Editing a helical minibinder against a Pseudomonas recombinase family protein

The surface this binder covered was mostly one long, largely nonpolar helix of the target, together with the loop leading into it and part of a neighbouring helix. The target is a recombinase family protein from Pseudomonas, possibly a single domain of it, and the binder was a 93-residue design with three helices.

Target sequence: MRTLAYVSTNSLSTEIQRCEIAQLHNVEHWFADEALSESVSVLEQPGFMDALKFARRGDTLIVHSIQSLGKCSLELFDALKALRAKGANVISVQEGFDLSSPQAKAFLKTAGGLAQLKRIISGGQNSTAKRANH

Starting binder: DEEDEEDDRFDKLFDEFDEMLDELMEIFNNPEFREQAEELKQKFKELRELFRENRGESKEDRRQFTALLKILRELFEELEDELNKLRKRRKEQ

The predicted pose of the binder on its target:
């Protein structure tokens, strides 16, 4: 079981984020990105993608704030889903978020349902059901 | 005091979710959509119960709930935007 951390410049410098995370957790591997344009998903950021590729089942990723994982709820949801698919947990220092908690698990199922409904509505009168063998 | 205000906002948000899903099922009359929307209503109920059970716990638990609510609110607003588009289409019929 390993403890990873991801920091990304926002209203706080990554140096402050590292210090505050290190006060609470023994981090074995650090990953970082610089502040990037608001239009770029964290799943396209090299530091986060390195963390995601490095993560394996039983790892914990520490972030300073949940907002490090996404600027909007859909991006945040996608990032959390990707980490969960690796079997990794997520903990945020500021919010006390813990992806392994029953509340976070129920939240992800709810958010997933909302995202699915949004996709169905947005794709509304799409092409026919015939489309897919793959 | 501050805790009571957050609890009221939680309950109002969940009531708004429930009402919006009912309206979406009326507008978007599709059996598969209705089934998934009913499942989502049950997921909202479970989440609401978990939030109620964890009221008054640690300061960290309240911060977690606040963060989760902000995320849900943004997703709710995105779904409301889609509903508003459907309301316009329905009125044109």
């Amino acid at each position: 079981m390993r403890t990873l951390a991801y920091v990304s410049t926002n209203s706080l410098s990554t140096e402050i984020q590292r210090c505050e995370i290190a006060q609470l957790h023994n981090v074995e591997h650090w990953f970082a990105d610089e502040a990037l344009s608001e239009s770029v998903s964290v799943l396209e950021q090299p530091g986060f993608m390195d963390a995601l590729k490095f993560a394996r089942r039983g790892d914990t990723l520490i972030v300073h704030s949940i907002q490090s994982l996404g600027k909007c709820s859909l991006e945040l949801f996608d990032a959390l889903k990707a980490l969960r698919a690796k079997g990794a947990n997520v903990i945020s220092v500021q919010e006390g978020f813990d992806l392994s908690s029953p509340q976070a698990k129920a939240f992800l199922k709810t958010a997933g349902g909302l995202a699915q409904l949004k996709r169905i509505i947005s794709g509304g009168q799409n092409s026919t059901a015939k489309r897919a063998n793959h | 005091d501050e805790e009571d205000e957050e609890d009221d906002r939680f309950d109002k948000l969940f009531d708004e979710f429930d009402e919006m899903l009912d309206e979406l099922m009326e507008i978007f009359n599709n059996p598969e959509f209705r089934e998934q929307a009913e499942e989502l209503k049950q997921k909202f109920k479970e989440l609401r119960e978990l939030f109620r059970e964890n009221r008054g716990e640690s300061k960290e638990d309240r911060r977690q709930f606040t963060a989760l609510l902000k995320i849900l609110r943004e997703l709710f607003e995105e779904l409301e935007d889609e509903l508003n588009k459907l309301r316009k289409r329905r009125k044109e019929q």

All the structures and outcomes here were computed, and none was measured. Each round edited the baseline, meaning the best design so far. Edited residues are always the binder's.

1. The round began with L47→V/E60→H. L47, in helix 2, lay against target A106 and T110, while E60, in helix 3, only grazed target E95 and G96. The prediction came out about level, and the baseline stood. V47 kept A106 but not T110, and H60 found no lasting partner, so the lost contacts seemed to matter little here.

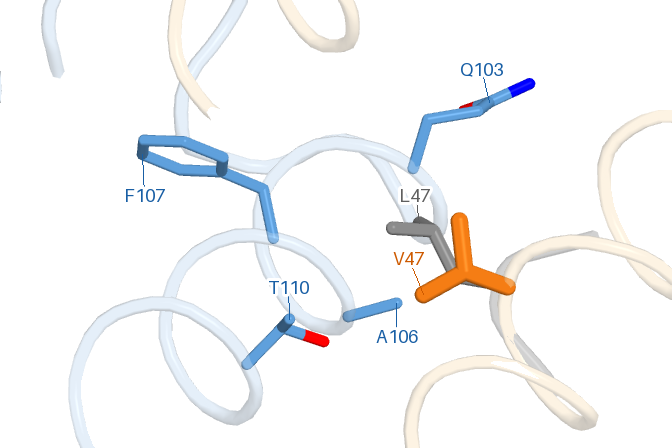
L47→V near target Q103, A106, F107 and T110, with the old side chain gray, the new one orange and target residues blue. These views use one predicted model apiece and draw its polar contacts as dashes; a bond that most other predictions lack is treated as absent in the text.

2. Next came L75→F/E78→G, both in helix 3. L75 sat against target S73, A111 and L114, and E78 formed a salt bridge with target K118. This design came out ahead in the prediction and became the baseline. F75 kept the leucine's partners and added target L74, F77 and A115, while G78 gave up the salt bridge. The ring plausibly filled the nonpolar space between the target helices better, though the edits were not tested separately.

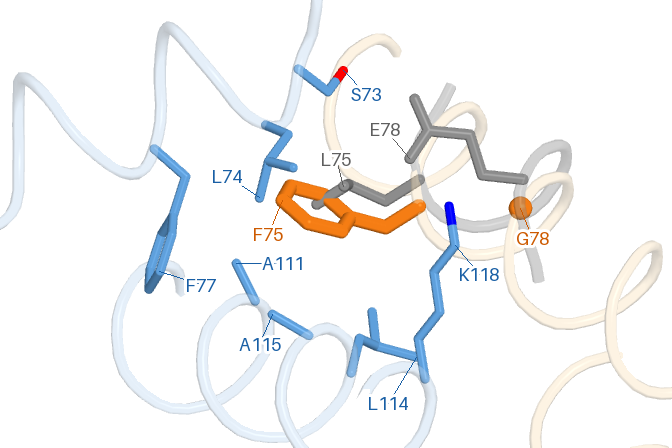
L75→F/E78→G with target S73, L74, F77, A111, L114, A115 and K118.

3. E74→H/E82→D/K85→E altered polar residues along helix 3. E74 hydrogen-bonded to the side chain and backbone of target S73, E82 rested on target K118 and I121, and K85 brushed target Q125. The prediction put the variant behind. D82 gained a salt bridge with K118, but H74 and E85 had no stable contacts. Losing the hold on S73 may have cost more than the new charge pair returned.

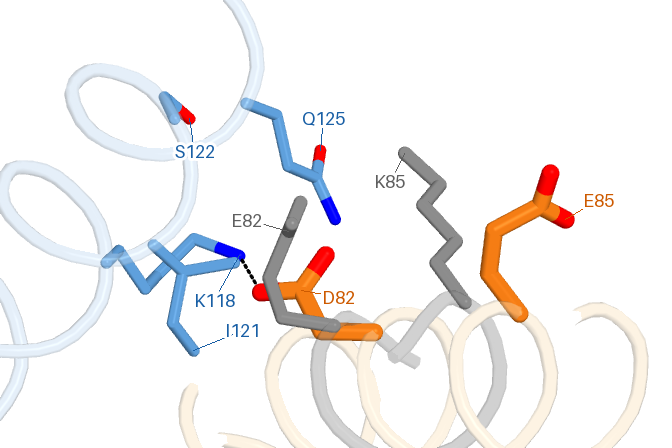
E82→D/K85→E beside target K118, I121, S122 and Q125.

4. In L21→I/L79→P, the old L21 of helix 1 just reached target L117, and L79 leaned on target L117 and K118. The pair came out behind in the prediction. I21 behaved much like the leucine, but P79 only skimmed target L114 and I121. Proline is the likelier culprit, since it gave up packing and cannot donate the backbone hydrogen bond a helix needs.

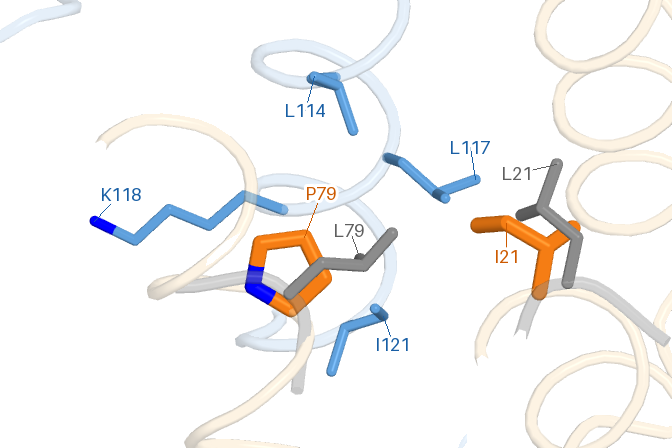
L21→I/L79→P with target L114, L117, K118 and I121.

5. Q36→L/L40→T changed helix 2, where Q36 touched target Q116 and I120, and L40 covered target T110, G113, L114 and L117. The result was ahead in the prediction, and both edits were carried forward. L36 now met Q116 and L117, and T40 kept the old partners except T110. Leucine suits the greasy L117, and a smaller residue opposite G113 may have let the helices settle together.

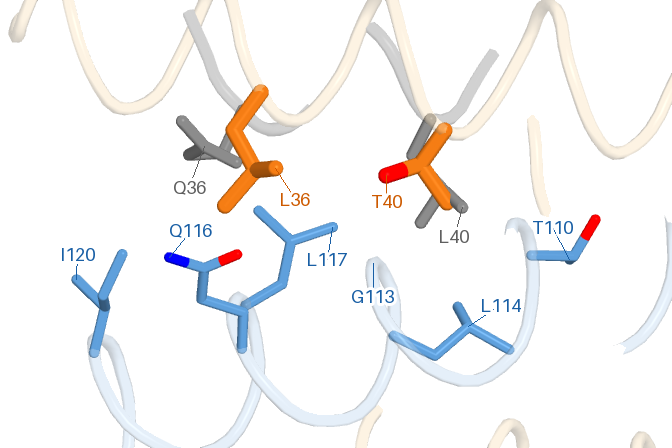
Q36→L/L40→T facing target T110, G113, L114, Q116, L117 and I120.

6. Q64→E/G78→E introduced acids into helix 3. Q64 lay on target F97, with a backbone-to-backbone hydrogen bond to target E95 and another bond to the backbone of target D98; G78 hardly reached target K118. This one fell behind in the prediction. E78 restored the K118 salt bridge and bonded to target S73, while E64 gained a bond to target S101 but lost the one to E95. A negative charge may sit poorly beside that acidic loop.

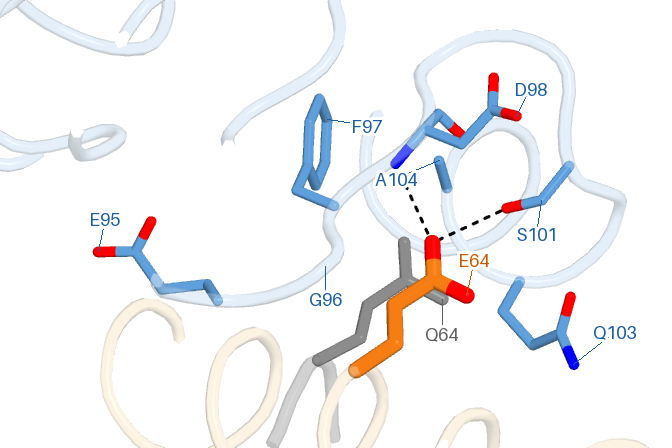
Q64→E at target E95, G96, F97, D98, S101, Q103 and A104.

7. The edits were L24→I/L47→R. L24, in helix 1, touched target I121, and L47 now rested on target Q103 and A106. The prediction placed this design far behind. I24 still met I121. R47 hydrogen-bonded to target T110 and the A106 backbone, but brought its positive charge close to target K109. Repulsion, along with the cost of putting a charge in a packing position, is a reasonable explanation.

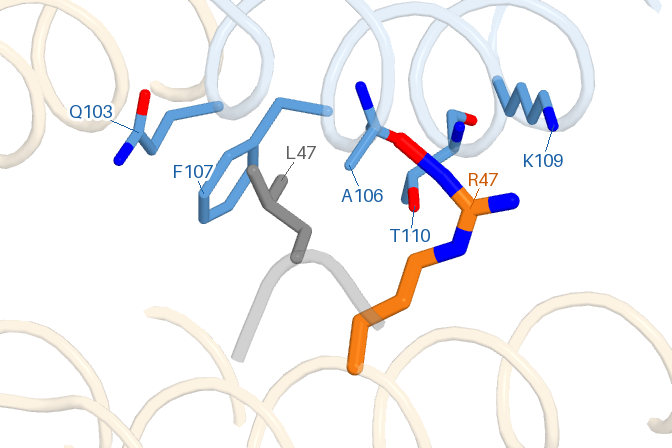
L47→R among target Q103, A106, F107, K109 and T110.

8. F51→S/G78→E paired a helix 2 residue that had no consistent target contact with the glycine that grazed target K118. It came out behind in the prediction. E78 again bridged to K118 and bonded to target S73, S51 stayed out of contact, and binder R63 lost its bonds to the backbone of target V93 and Q94. Removing the ring may have loosened the binder's own packing, or glutamate may have fitted poorly in this baseline; the contacts did not settle it.

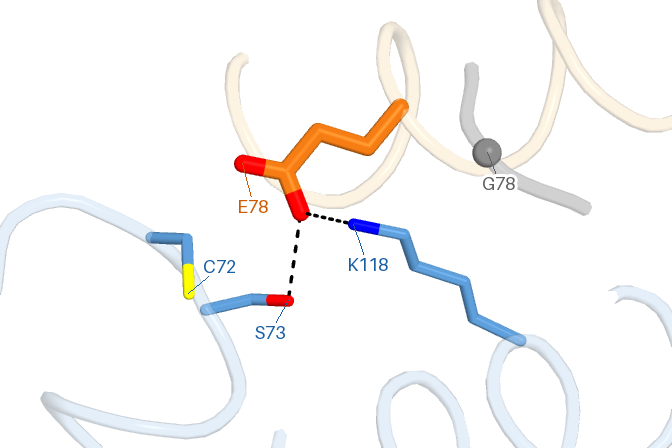
G78→E near target C72, S73 and K118.

9. With L47→V/E74→Q, the residues replaced were the leucine on target Q103 and A106 and the glutamate bonded to target S73. The variant finished behind in the prediction. Q74 preserved those bonds, but V47 lost Q103, and binder I71 lost its backbone bond to S73. Since V47 was tolerated in round 1, suspicion falls on the missing charge at 74, although the baseline had changed in between.

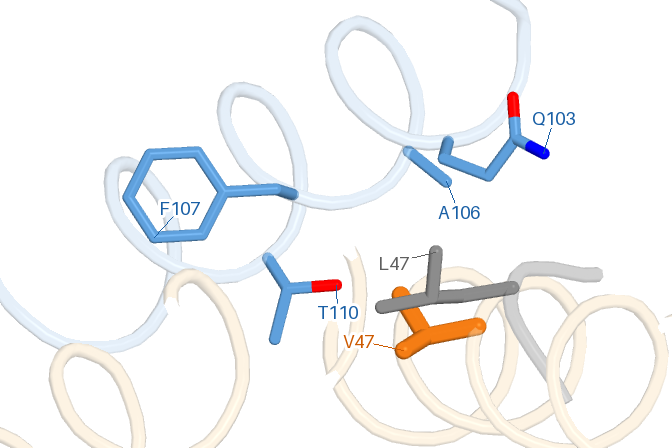
L47→V with target Q103, A106, F107 and T110.

10. L36→F/E60→K replaced a leucine lying on target Q116 and L117 and a glutamate at the fringe of target E95. Neither design came out clearly ahead in the prediction, so the baseline stayed. F36 added target G113, and K60 touched target G96. Position 36 apparently had room for a ring without needing one.

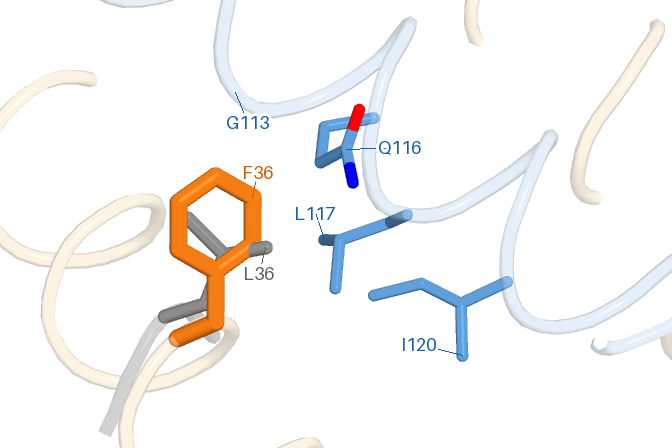
L36→F against target G113, Q116, L117 and I120.

11. Then came F28→Y/E74→K/F75→E. F28, in helix 1, touched target I121 and A129, E74 bonded to target S73, and F75 sat among target S73, F77, A111, L114 and A115. The prediction left this design behind the baseline. Y28 shifted to target I120, bonding to its backbone, K74 lost S73, and E75 contacted only S73. A carboxylate was probably a poor substitute for the ring in that nonpolar pocket, though K74 may have contributed.

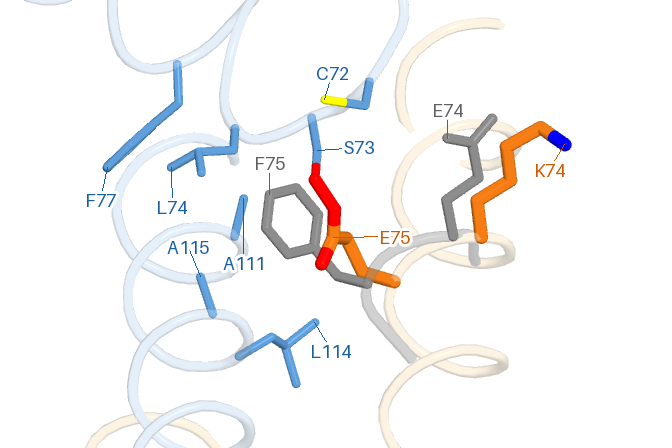
E74→K/F75→E with target C72, S73, L74, F77, A111, L114 and A115.

12. A37→E/K43→R/L79→N spanned helices 2 and 3. A37 and L79 both touched target L117, L79 also met target K118, and K43 lay against target K109, with a backbone bond to target T110. The design came out far behind in the prediction. Its placement was too uncertain to read contacts from, but flanking L117 with charged and polar groups could have spoiled the hydrophobic core of the interface.

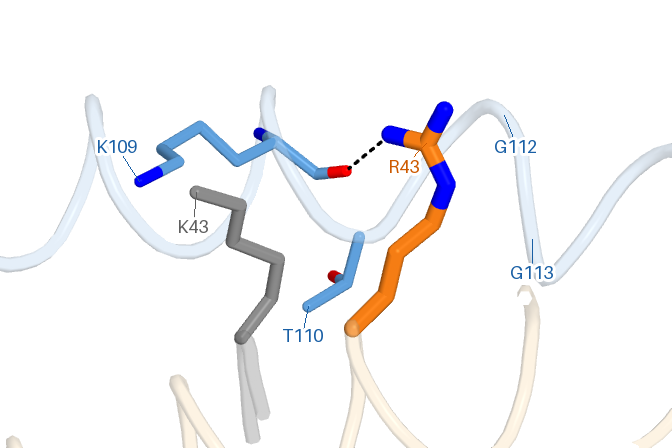
K43→R near target K109, T110, G112 and G113.

13. Q64→M/F75→I exchanged the glutamine bonded to the backbone of target E95 and D98, and the ring lodged between the target helices. In the prediction it came out behind. M64 kept the E95 bond and touched target Q103 but lost D98, and I75 no longer reached target F77 or A115. Either the missing polar bond or the less completely filled pocket could account for this.

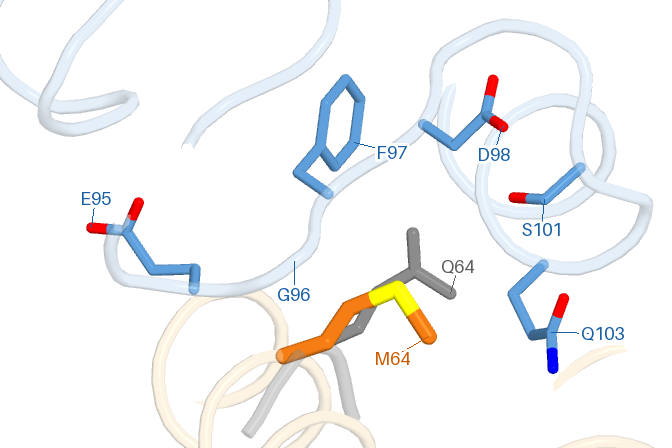
Q64→M beside target E95, G96, F97, D98, S101 and Q103.

14. F17→M/L72→M put methionines in place of a helix 1 ring touching target L114 and a helix 3 leucine touching target F107, T110 and A111. The prediction was roughly a tie, and neither edit was kept. M17 retained L114 and M72 retained only F107, while binder I71 and E74 each lost a bond to target S73. The flexible nonpolar side chains seemed adequate, though the contacts do not explain why those losses cost so little.

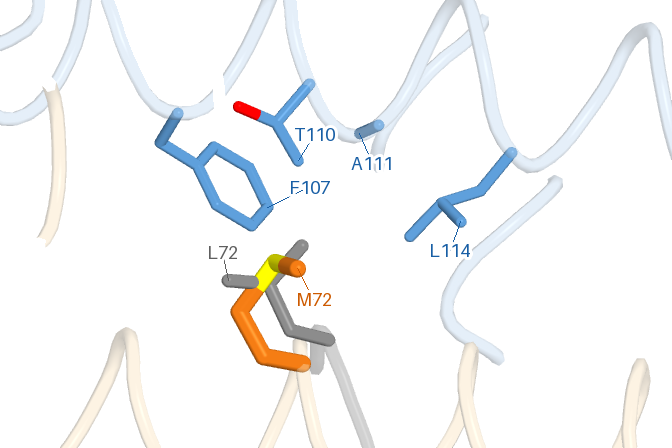
L72→M with target F107, T110, A111 and L114.

15. In F44→A/E60→R/I71→V, F44 had lain on target T110 with a backbone bond to it, E60 had grazed target E95, and I71 had touched target S73, L76 and F107, its backbone bonding to S73. This combination came out ahead in the prediction and became the baseline. R60 hydrogen-bonded to the backbone of target G96, V71 kept the packing without the S73 bond, and A44 scarcely reached T110. Arginine's reach toward the acidic loop may have helped, as may the reduced bulk, but no edit can be credited alone.

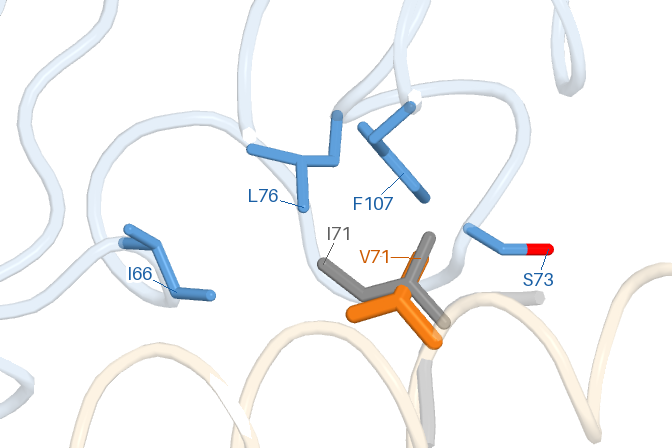
I71→V against target I66, S73, L76 and F107.

16. L21→V/F75→V shortened the leucine now resting on target L117 and the ring contacting target S73, L74, F77, A111, L114 and A115. The prediction had it far behind. V21 lost steady contact, V75 kept only L114, and binder R60 lost its bond to target G96. Valine was probably too short at either site, particularly in the pocket around 75.

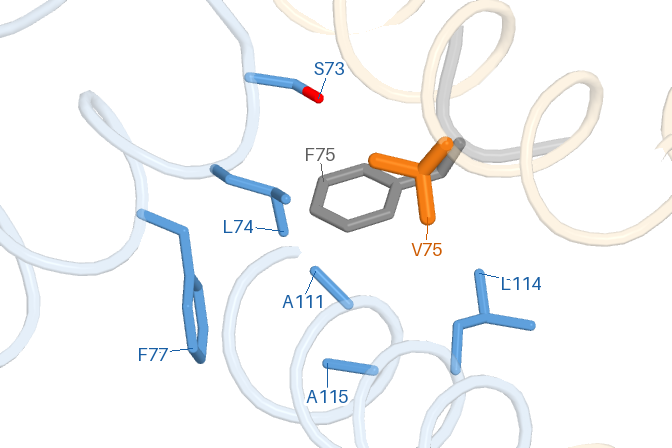
F75→V with target S73, L74, F77, A111, L114 and A115.

The best design overall came from round 15 and carried Q36→L/L40→T/F44→A/E60→R/I71→V/L75→F/E78→G. It came out far ahead of the start in the prediction, with a confidently modelled interface.

Final binder: DEEDEEDDRFDKLFDEFDEMLDELMEIFNNPEFRELAEETKQKAKELRELFRENRGESKRDRRQFTALLKVLREFFEGLEDELNKLRKRRKEQ

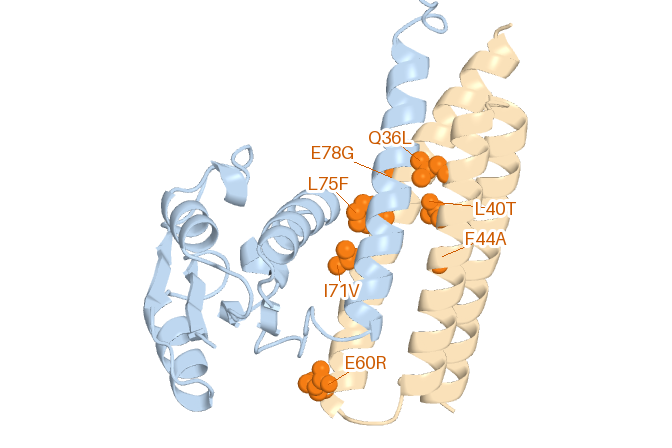
The final complex, with the target pale blue, the binder pale orange and side chains that differ from the start as orange spheres.

For this target, the predictions favored a broad nonpolar face with polar anchors at its edge, bearing in mind that every edit was tested in company. Binder position 75 did best with phenylalanine between target F77 and L114; designs with isoleucine, valine or glutamate there all trailed. Binder F33, L36 and L79 covered target L117, and L68, V71 and L72 covered target F107. Smaller side chains suited 40, 44 and 71, at least in the combinations tried.

At the edge, the predictions favored binder E74 at target S73, and Q64 and R60 along the backbone of the target's E95–D98 loop. They disfavored designs with arginine at 47 near target K109, proline at 79, or polar groups at 37 and 79 around target L117. A salt bridge to target K118, from binder position 78 or 82, never came with a predicted gain.